Recognition of a TetR/AcrR family regulator by a helical minibinder

A methionine on the face of a helix marked the centre of the site, with leucine, proline and tyrosine nearby and charged residues around the rim. It belonged to the target, a TetR/AcrR family transcriptional regulator C-terminal domain-containing protein from Tissierellia. The structures and binding effects described here were a model's estimates, plausible perhaps, but never measured.

Target sequence: MSQKKIDIKNKLAQSFKEQMLKHPFEKITIKMITDDAGVIRPTFYNYYQDKNAVFENILKEELFDPLYALVDIGMEREAIRMIFTYFGKNQEFYNRAFKTTGQNSFEEILVNMLTEFLFHIFDKRSKKINNSVKSLSNKDIAVYYTVGLVYVLKIWMLQNSNNDNSIDKIIDAYHFLVSHSLTDIFEID

Starting binder, 66 residues: MSERDREEEREEKKAIAREYLEKVKRARATGKGSGETYRAEMDLYEEMMEKVREVKRRFREREERD

The two are predicted to dock like this:
Amino acid sequence: MSQKKIDIKNKLAQSFKEQMLKHPFEKITIKMITDDAGVIRPTFYNYYQDKNAVFENILKEELFDPLYALVDIGMEREAIRMIFTYFGKNQEFYNRAFKTTGQNSFEEILVNMLTEFLFHIFDKRSKKINNSVKSLSNKDIAVYYTVGLVYVLKIWMLQNSNNDNSIDKIIDAYHFLVSHSLTDIFEID
Amino acid sequence: MSERDREEEREEKKAIAREYLEKVKRARATGKGSGETYRAEMDLYEEMMEKVREVKRRFREREERD
């Protein structure tokens, strides 16, 4: 893909971001995006199948490409903090994105992409799986942990950003949740 | 894109990721996990992304010549 085509694709993504800060996702038309980007409406469809595909591109370029780079250097343990850093940097946009509903919502897109990322890590680093969980595939396990991560991320992002919440506290809580059972967390005898 | 170009682009992206983590490590050591530390990490993330975009631009221009 030529650099000129990449520039247009990025202009459309930037225009979509700006529209999302002004309007509910459902009220954003392709025309609104293309008018803002200075191109005609058919140009959008050269790059994106629909508005929802713009979320996928933004996440790929701004979050997942860096996350896969962490895996490439053996630093996947930094992935959780990178995720929270990215979403924290972009709270206003993503708080609005999480409000999307219906088929192929932003949350569904994020869960799918994070699941693929975790599955990639599990598949590349496969270890013996405890017999108690063998009825679940590696992908099933990845989905389980992804849904939990996204829920914690949503709660954290809904908190007042002006409250200056330490990202360290929510990351520490998440790490404790995924490393302990409910009986451990609630100190149940 | 040639195999050599893909390998070179991957190595440049890896170097950028290493630089980011080193800068973040230093920011954590000085800020002790405060909100100021987190804001510094967000700035470092944007810096990393600017470098990644430039690497991608350079290699896409090479692809067009090929």

The binder laid two helices across the site, with its Tyr20, Tyr45 and Met48 meeting the target's Met82. Each round mutated the incumbent, the best design up to that point, and was judged against it.

Round 1. M42D, M48I and R60S together were predicted to bind far worse. On the binder's second helix, Met42 had rested against the target's Gly88 and Lys89, Met48 against Pro66 and Met82, and Arg60 against Ile6. The variant could not be placed reliably. A charge at 42 or a shorter, branched side chain at 48 may have disturbed the packing, but the effects were inseparable.

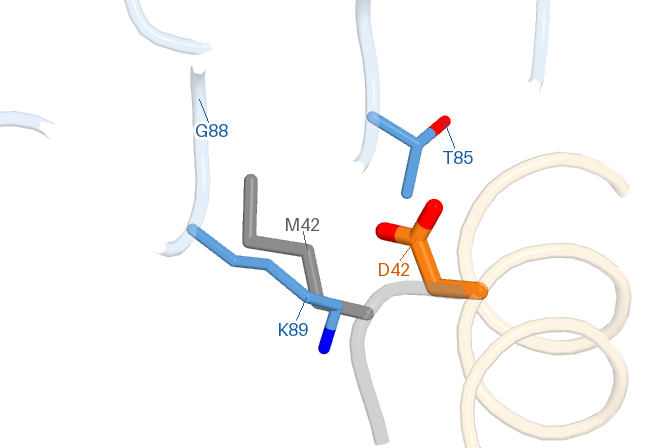
M42D near the target's Thr85, Gly88 and Lys89, with the old side chain gray, the new one orange and target residues blue. Here and below, any dashes link polar atoms that lie close in one sampled model; a bond that most other predictions lack is treated as absent in the text.

Round 2. The pair R10L and M48Q was expected to reduce affinity sharply. Leucine could not keep the salt bridge from the binder's Arg10 to the target's Asp72, and glutamine brought a polar amide to a position that had faced Pro66 and Met82. Either could have been costly, and no dependable complex emerged to distinguish them.

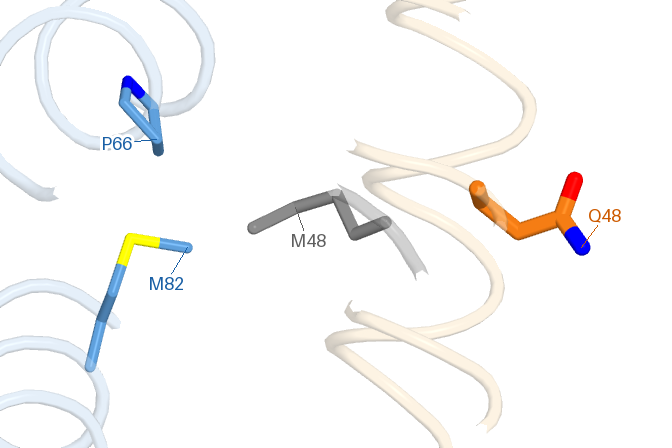
M48Q, overlaid on the earlier design's pose, beside the target's Pro66 and Met82.

Round 3. With R18A, Y45R and R57E, the design was predicted to bind much worse. The binder's Arg18 had touched the target's Ile73, and Arg57 its Gln3. Tyr45 had lain against Met82, Thr85 and Tyr86 while hydrogen bonding to the backbone of Glu62. A charge in that largely nonpolar setting was a plausible culprit, though the variant's position was too uncertain to tell.

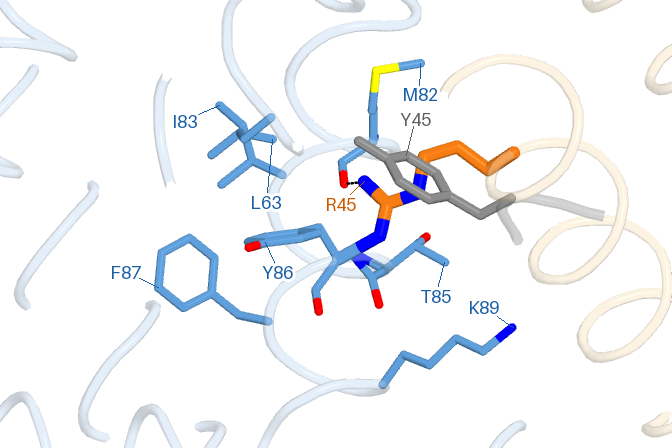
Y45R among target residues including Met82, Thr85 and Tyr86.

Round 4. Y45M and M49I were predicted to bind far better, and this variant became the incumbent. The binder's Met45 gave up the hydrogen bond but kept the target's Met82, Thr85 and Tyr86 and added Lys89. Ile49 retained Glu62 and released Pro66, while the binder's Ala17 gained contact with Leu70. A flexible methionine may have fitted more comfortably than the rigid ring, although the two mutations shared the credit.

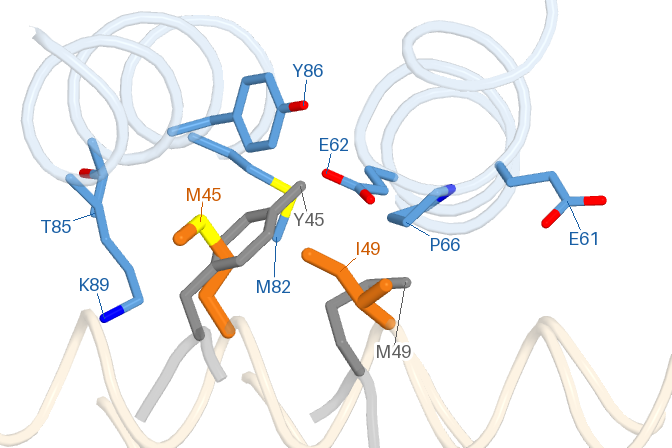
Y45M and M49I with target residues including Glu62, Pro66, Met82, Tyr86 and Lys89.

Round 5. K13R with V24L was expected to leave affinity about unchanged, and the incumbent stayed. On the binder's first helix, Arg13 formed a salt bridge with the target's Asp72, where lysine had only grazed Ala69, and Leu24 just reached Glu78. The binder's Lys56 meanwhile lost its bridge to Glu61, so gains and losses may have balanced.

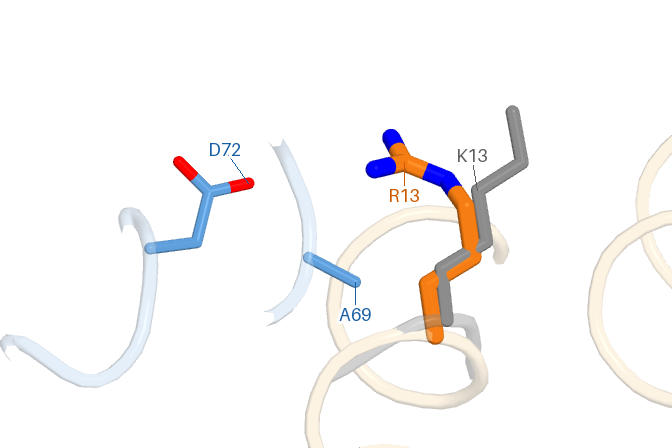
K13R beside the target's Ala69 and Asp72.

Round 6. Predicted binding hardly moved with K13R, S34K and R60E, and none was kept. In the binder's loop, Lys34 replaced serine's contact with the target's Asp164 by a salt bridge to Asp168. Arg13 only brushed Ala69 and Asp72 this time, and Glu60 made a backbone hydrogen bond to the target's Met1. Such peripheral polar contacts probably offered little over contact with water.

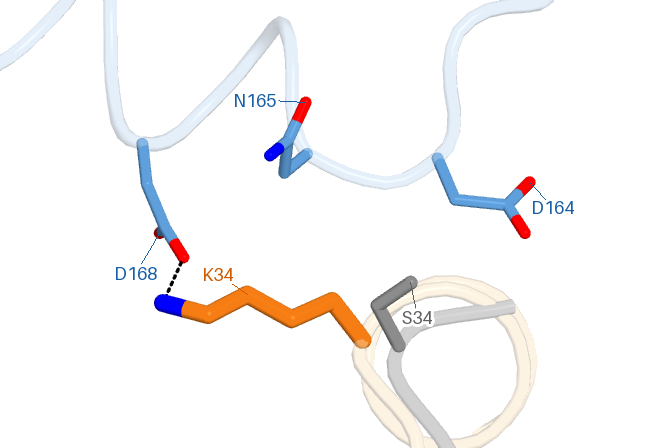
S34K near the target's Asp164, Asn165 and Asp168.

Round 7. A large loss of affinity was expected from Y20E and E64P. The binder's Tyr20 had covered the target's Leu70 and Met82, and Glu64 had hydrogen bonded to the backbone of Ser2. The model found no convincing arrangement for the variant. Glutamate presented a charge to a hydrophobic surface, and proline could have distorted the end of the helix; either might have been responsible.

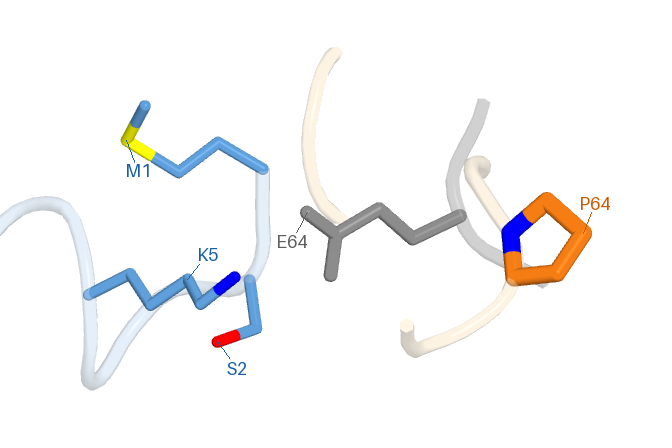
E64P near the target's Met1, Ser2 and Lys5.

Round 8. The variant carrying R18A and I49S was predicted to bind far worse. The binder's Ala18 scarcely reached the target's Ile73, and Ser49 exchanged packing against Glu62 for a hydrogen bond to its backbone. The binder's Met45 gained Leu63 but lost Thr85 and Lys89, and Arg53 lost its bridge to Glu62. The new bond apparently could not make up for the bulk removed at the two positions.

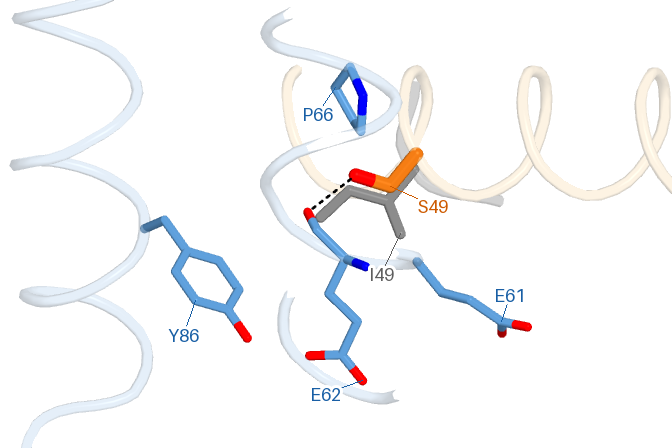
I49S with the target's Glu61, Glu62, Pro66 and Tyr86.

Round 9. R57K, E61Y and E64K were predicted to bind about as well as the incumbent, which remained. Near the binder's C-terminus, Lys57 kept the target's Ile6 and added a salt bridge to Asp7. Tyr61 settled against Gln3, while Lys64 touched Met1 and Ser2 without the former hydrogen bond. These contacts near the ends of both chains seemed largely interchangeable.

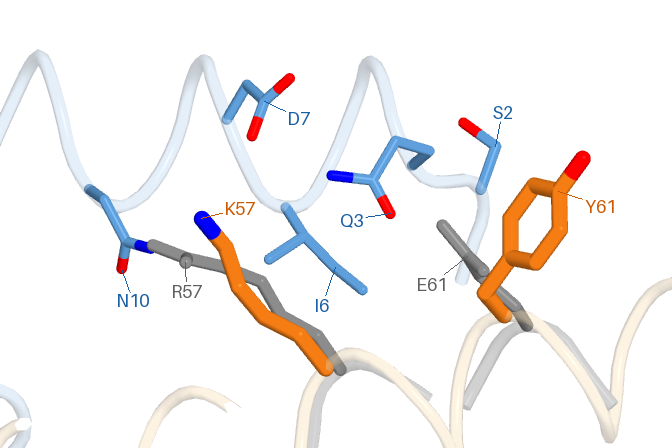
R57K and E61Y with target residues including Gln3, Ile6 and Asp7.

Round 10. A17W and L21H were expected to reduce affinity greatly. The binder's Ala17 had fitted against the target's Ala69, Leu70 and Ile73, whereas tryptophan lay over Asp65, Pro66 and Ala69. His21 kept leucine's contacts with Leu70 and Met75 and hydrogen bonded to the backbone of Pro66. The binder shifted, pulling its Lys14 and Arg18 off Ile73, which suggested that there was too little room for one or both rings.

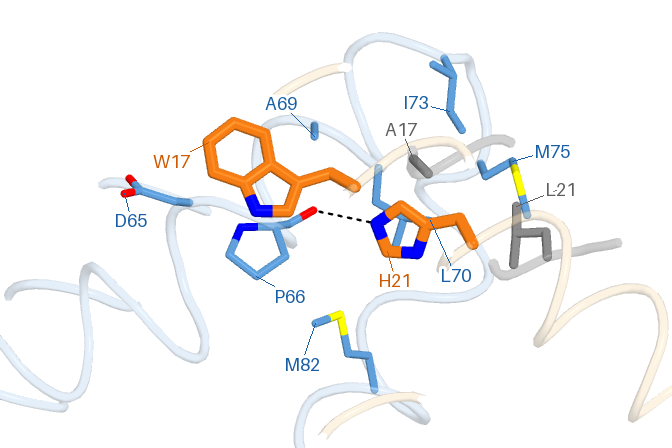
L21H and A17W with target residues including Pro66, Ala69, Leu70, Ile73 and Met75.

Round 11. No appreciable change in affinity was expected from S34K, M42L and E64A, and they were set aside. The binder's Lys34 again paired with the target's Asp168, and Leu42 leaned on Lys89 as methionine had, suggesting that either nonpolar side chain would serve. Ala64 gave up the hydrogen bond to Ser2 at no evident net cost.

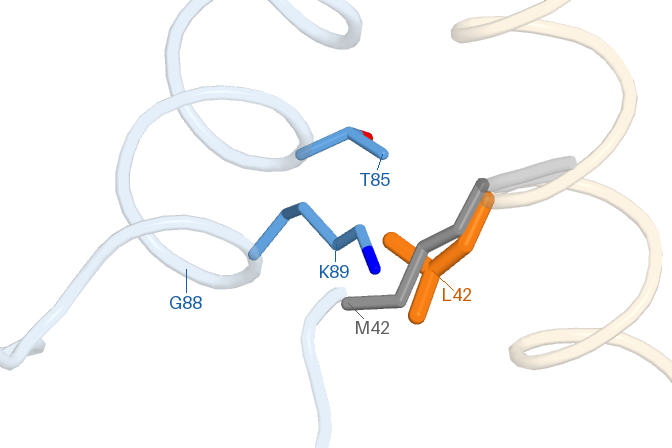
M42L beside the target's Thr85, Gly88 and Lys89.

Round 12. Combining E46W, I49L and E64S gave a design predicted to bind much worse. The binder's Glu46 had lain against the target's Lys89, Ile49 against Glu62, and Glu64 against Ser2. Tryptophan added bulk and removed a complementary charge, while leucine altered the branching at 49. With no trustworthy complex, the cause remained open.

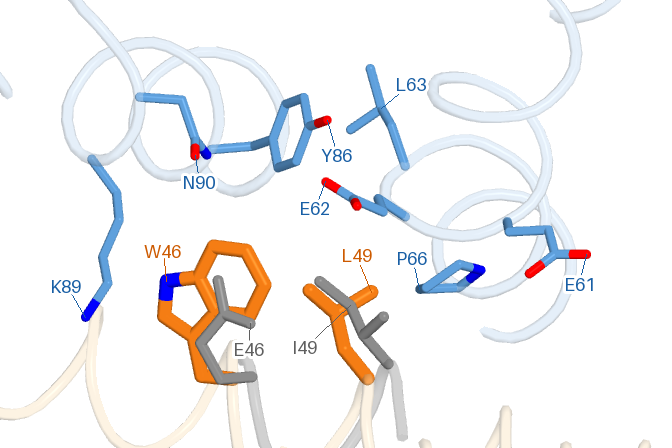
I49L and E46W with target residues including Glu62, Tyr86 and Lys89.

Round 13. K56I and R57E left predicted binding essentially level, so the incumbent stood. The binder's Ile56 lost the salt bridges to the target's Glu61 and Asp65 but still touched Asp65, and it escaped the like charge of Lys60. Glu57 lay on Ile6 as arginine had. Lost attraction and relieved repulsion may have roughly cancelled.

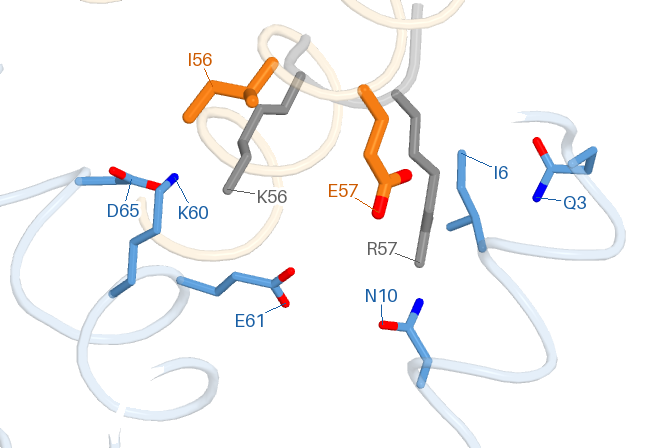
K56I and R57E with target residues including Ile6, Lys60, Glu61 and Asp65.

Round 14. The conservative set M42L, E46D and R53K was expected neither to enhance nor to reduce affinity noticeably, and was not retained. The binder's Leu42 and Asp46 both met the target's Lys89, the aspartate through a salt bridge. Lys53 touched Glu61 but lost arginine's bridges to Glu61 and Glu62. Once more, rearranging ion pairs seemed to matter little.

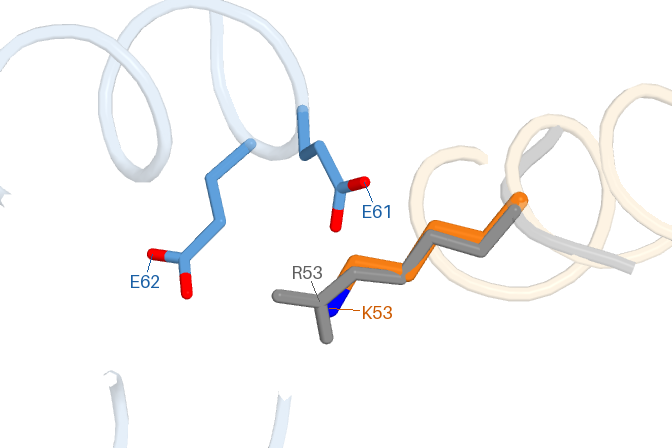
R53K beside the target's Glu61 and Glu62.

Round 15. With K13S and R60Q, predicted affinity stayed close to that of the incumbent, which was kept. The binder's Ser13 skimmed the target's Ala69 much as lysine had, and Gln60 lost a faint contact with Ser2. Neither original side chain had been closely engaged, which probably explained the tolerance.

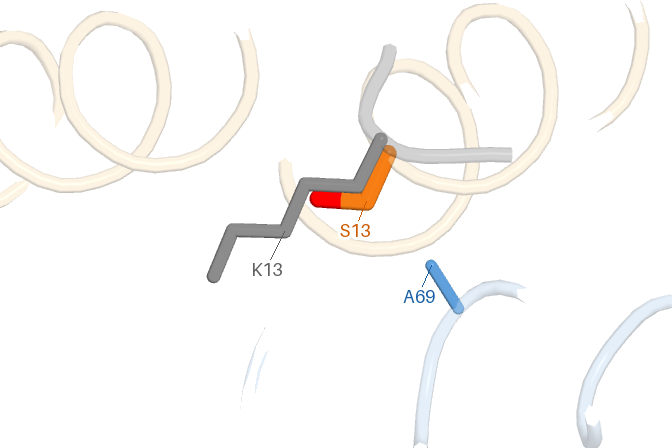
K13S near the target's Ala69.

Round 16. L21V, R57Y and E64A were expected to enhance affinity, and the variant became the new incumbent. The binder's Tyr57 kept the target's Ile6 and also lay against Asn10 and Glu61, hydrogen bonding to both. Val21 held Met75 but released Leu70 and Glu78, and Ala64 touched Met1. Elsewhere, the binder's Ile49 reached Tyr86 and Arg53 bonded to Asn10. The tyrosine's combination of ring packing and polar bonding offered an attractive explanation, but it was not tested alone.

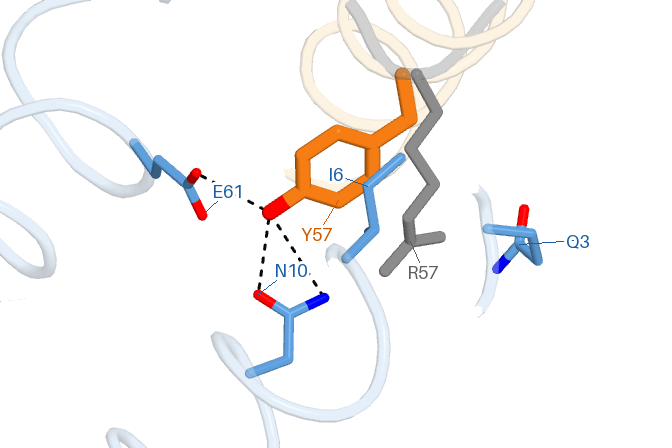
R57Y with the target's Gln3, Ile6, Asn10 and Glu61.

Round 17. T37K, M48F and R60E were predicted to bind much like the new incumbent and did not replace it. The binder's Phe48 kept the target's Pro66 and Leu70 and reached Met82, but Tyr20 lost Met82, perhaps making this an even exchange. Lys37 made no lasting contact, and Glu60 preserved a backbone hydrogen bond to Met1 that needed no particular side chain.

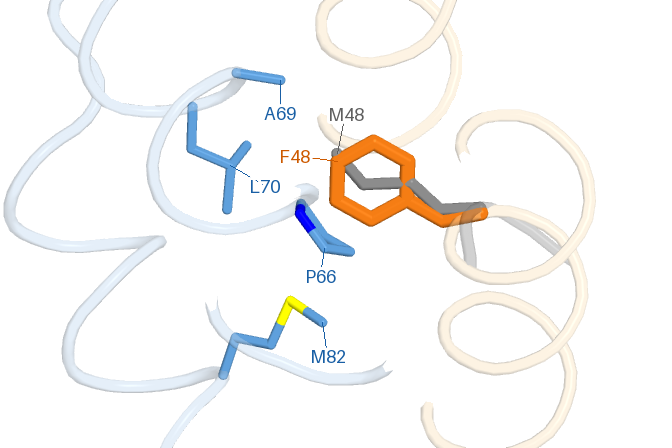
M48F with the target's Pro66, Ala69, Leu70 and Met82.

Round 18. Expected affinity was little altered by V24R, Y38Q and M48Y, and the incumbent held. The binder's Tyr48 reached the target's Met82 and hydrogen bonded to the backbone of Pro66, while Tyr20 again lost Met82. Gln38 traded tyrosine's broad contact with Asn162, Asn163 and Asp164 for a hydrogen bond to the backbone of Ile167. Arg24 approached the like charge of Arg81, and the binder's Arg28 lost its bridge to Glu78. These effects may have offset one another.

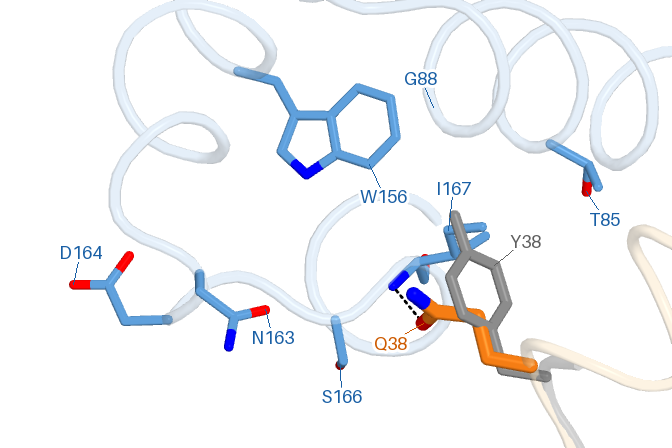
Y38Q among target residues including Trp156, Asn163, Asp164 and Ile167.

The best design overall came from round 16. It carried L21V, Y45M, M49I, R57Y and E64A, had a confidently modelled interface, and was predicted to bind far better than the starting design.

Final binder sequence: MSERDREEEREEKKAIAREYVEKVKRARATGKGSGETYRAEMDLMEEMIEKVREVKYRFREREARD

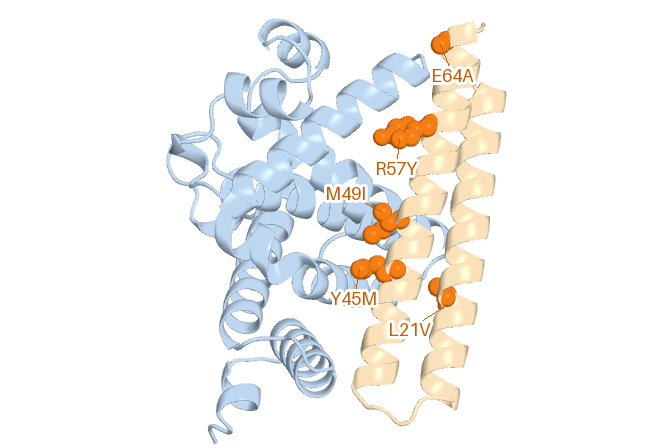
The whole final complex, with the target pale blue, the binder pale orange and the side chains that differ from the start as orange spheres.

The predictions favored close, mostly nonpolar packing over the target's Pro66, Leu70, Met82 and Tyr86. On the binder's second helix, that meant methionine at 45, isoleucine at 49, and methionine or an aromatic ring at 48, with methionine or leucine at 42 against the target's Lys89. On the first helix, it meant a small residue at 17, a long one at 18 reaching the target's Ile73, tyrosine at 20 and a modest aliphatic side chain at 21. Tyrosine at 57, spanning the target's Ile6, Asn10 and Glu61, was part of the further predicted gain.

The binder's positions 13, 34, 60 and 64 accepted varied side chains, and extra salt bridges at the rim brought no clear predicted benefit. The changes to avoid were charges at 20, 42 or 45, glutamine or isoleucine at 48, shrinking 18 and 49, crowding 17 and 21 with rings, tryptophan at 46 with leucine at 49, and proline at 64. Because every round changed several residues at once, these preferences were inferences from combinations.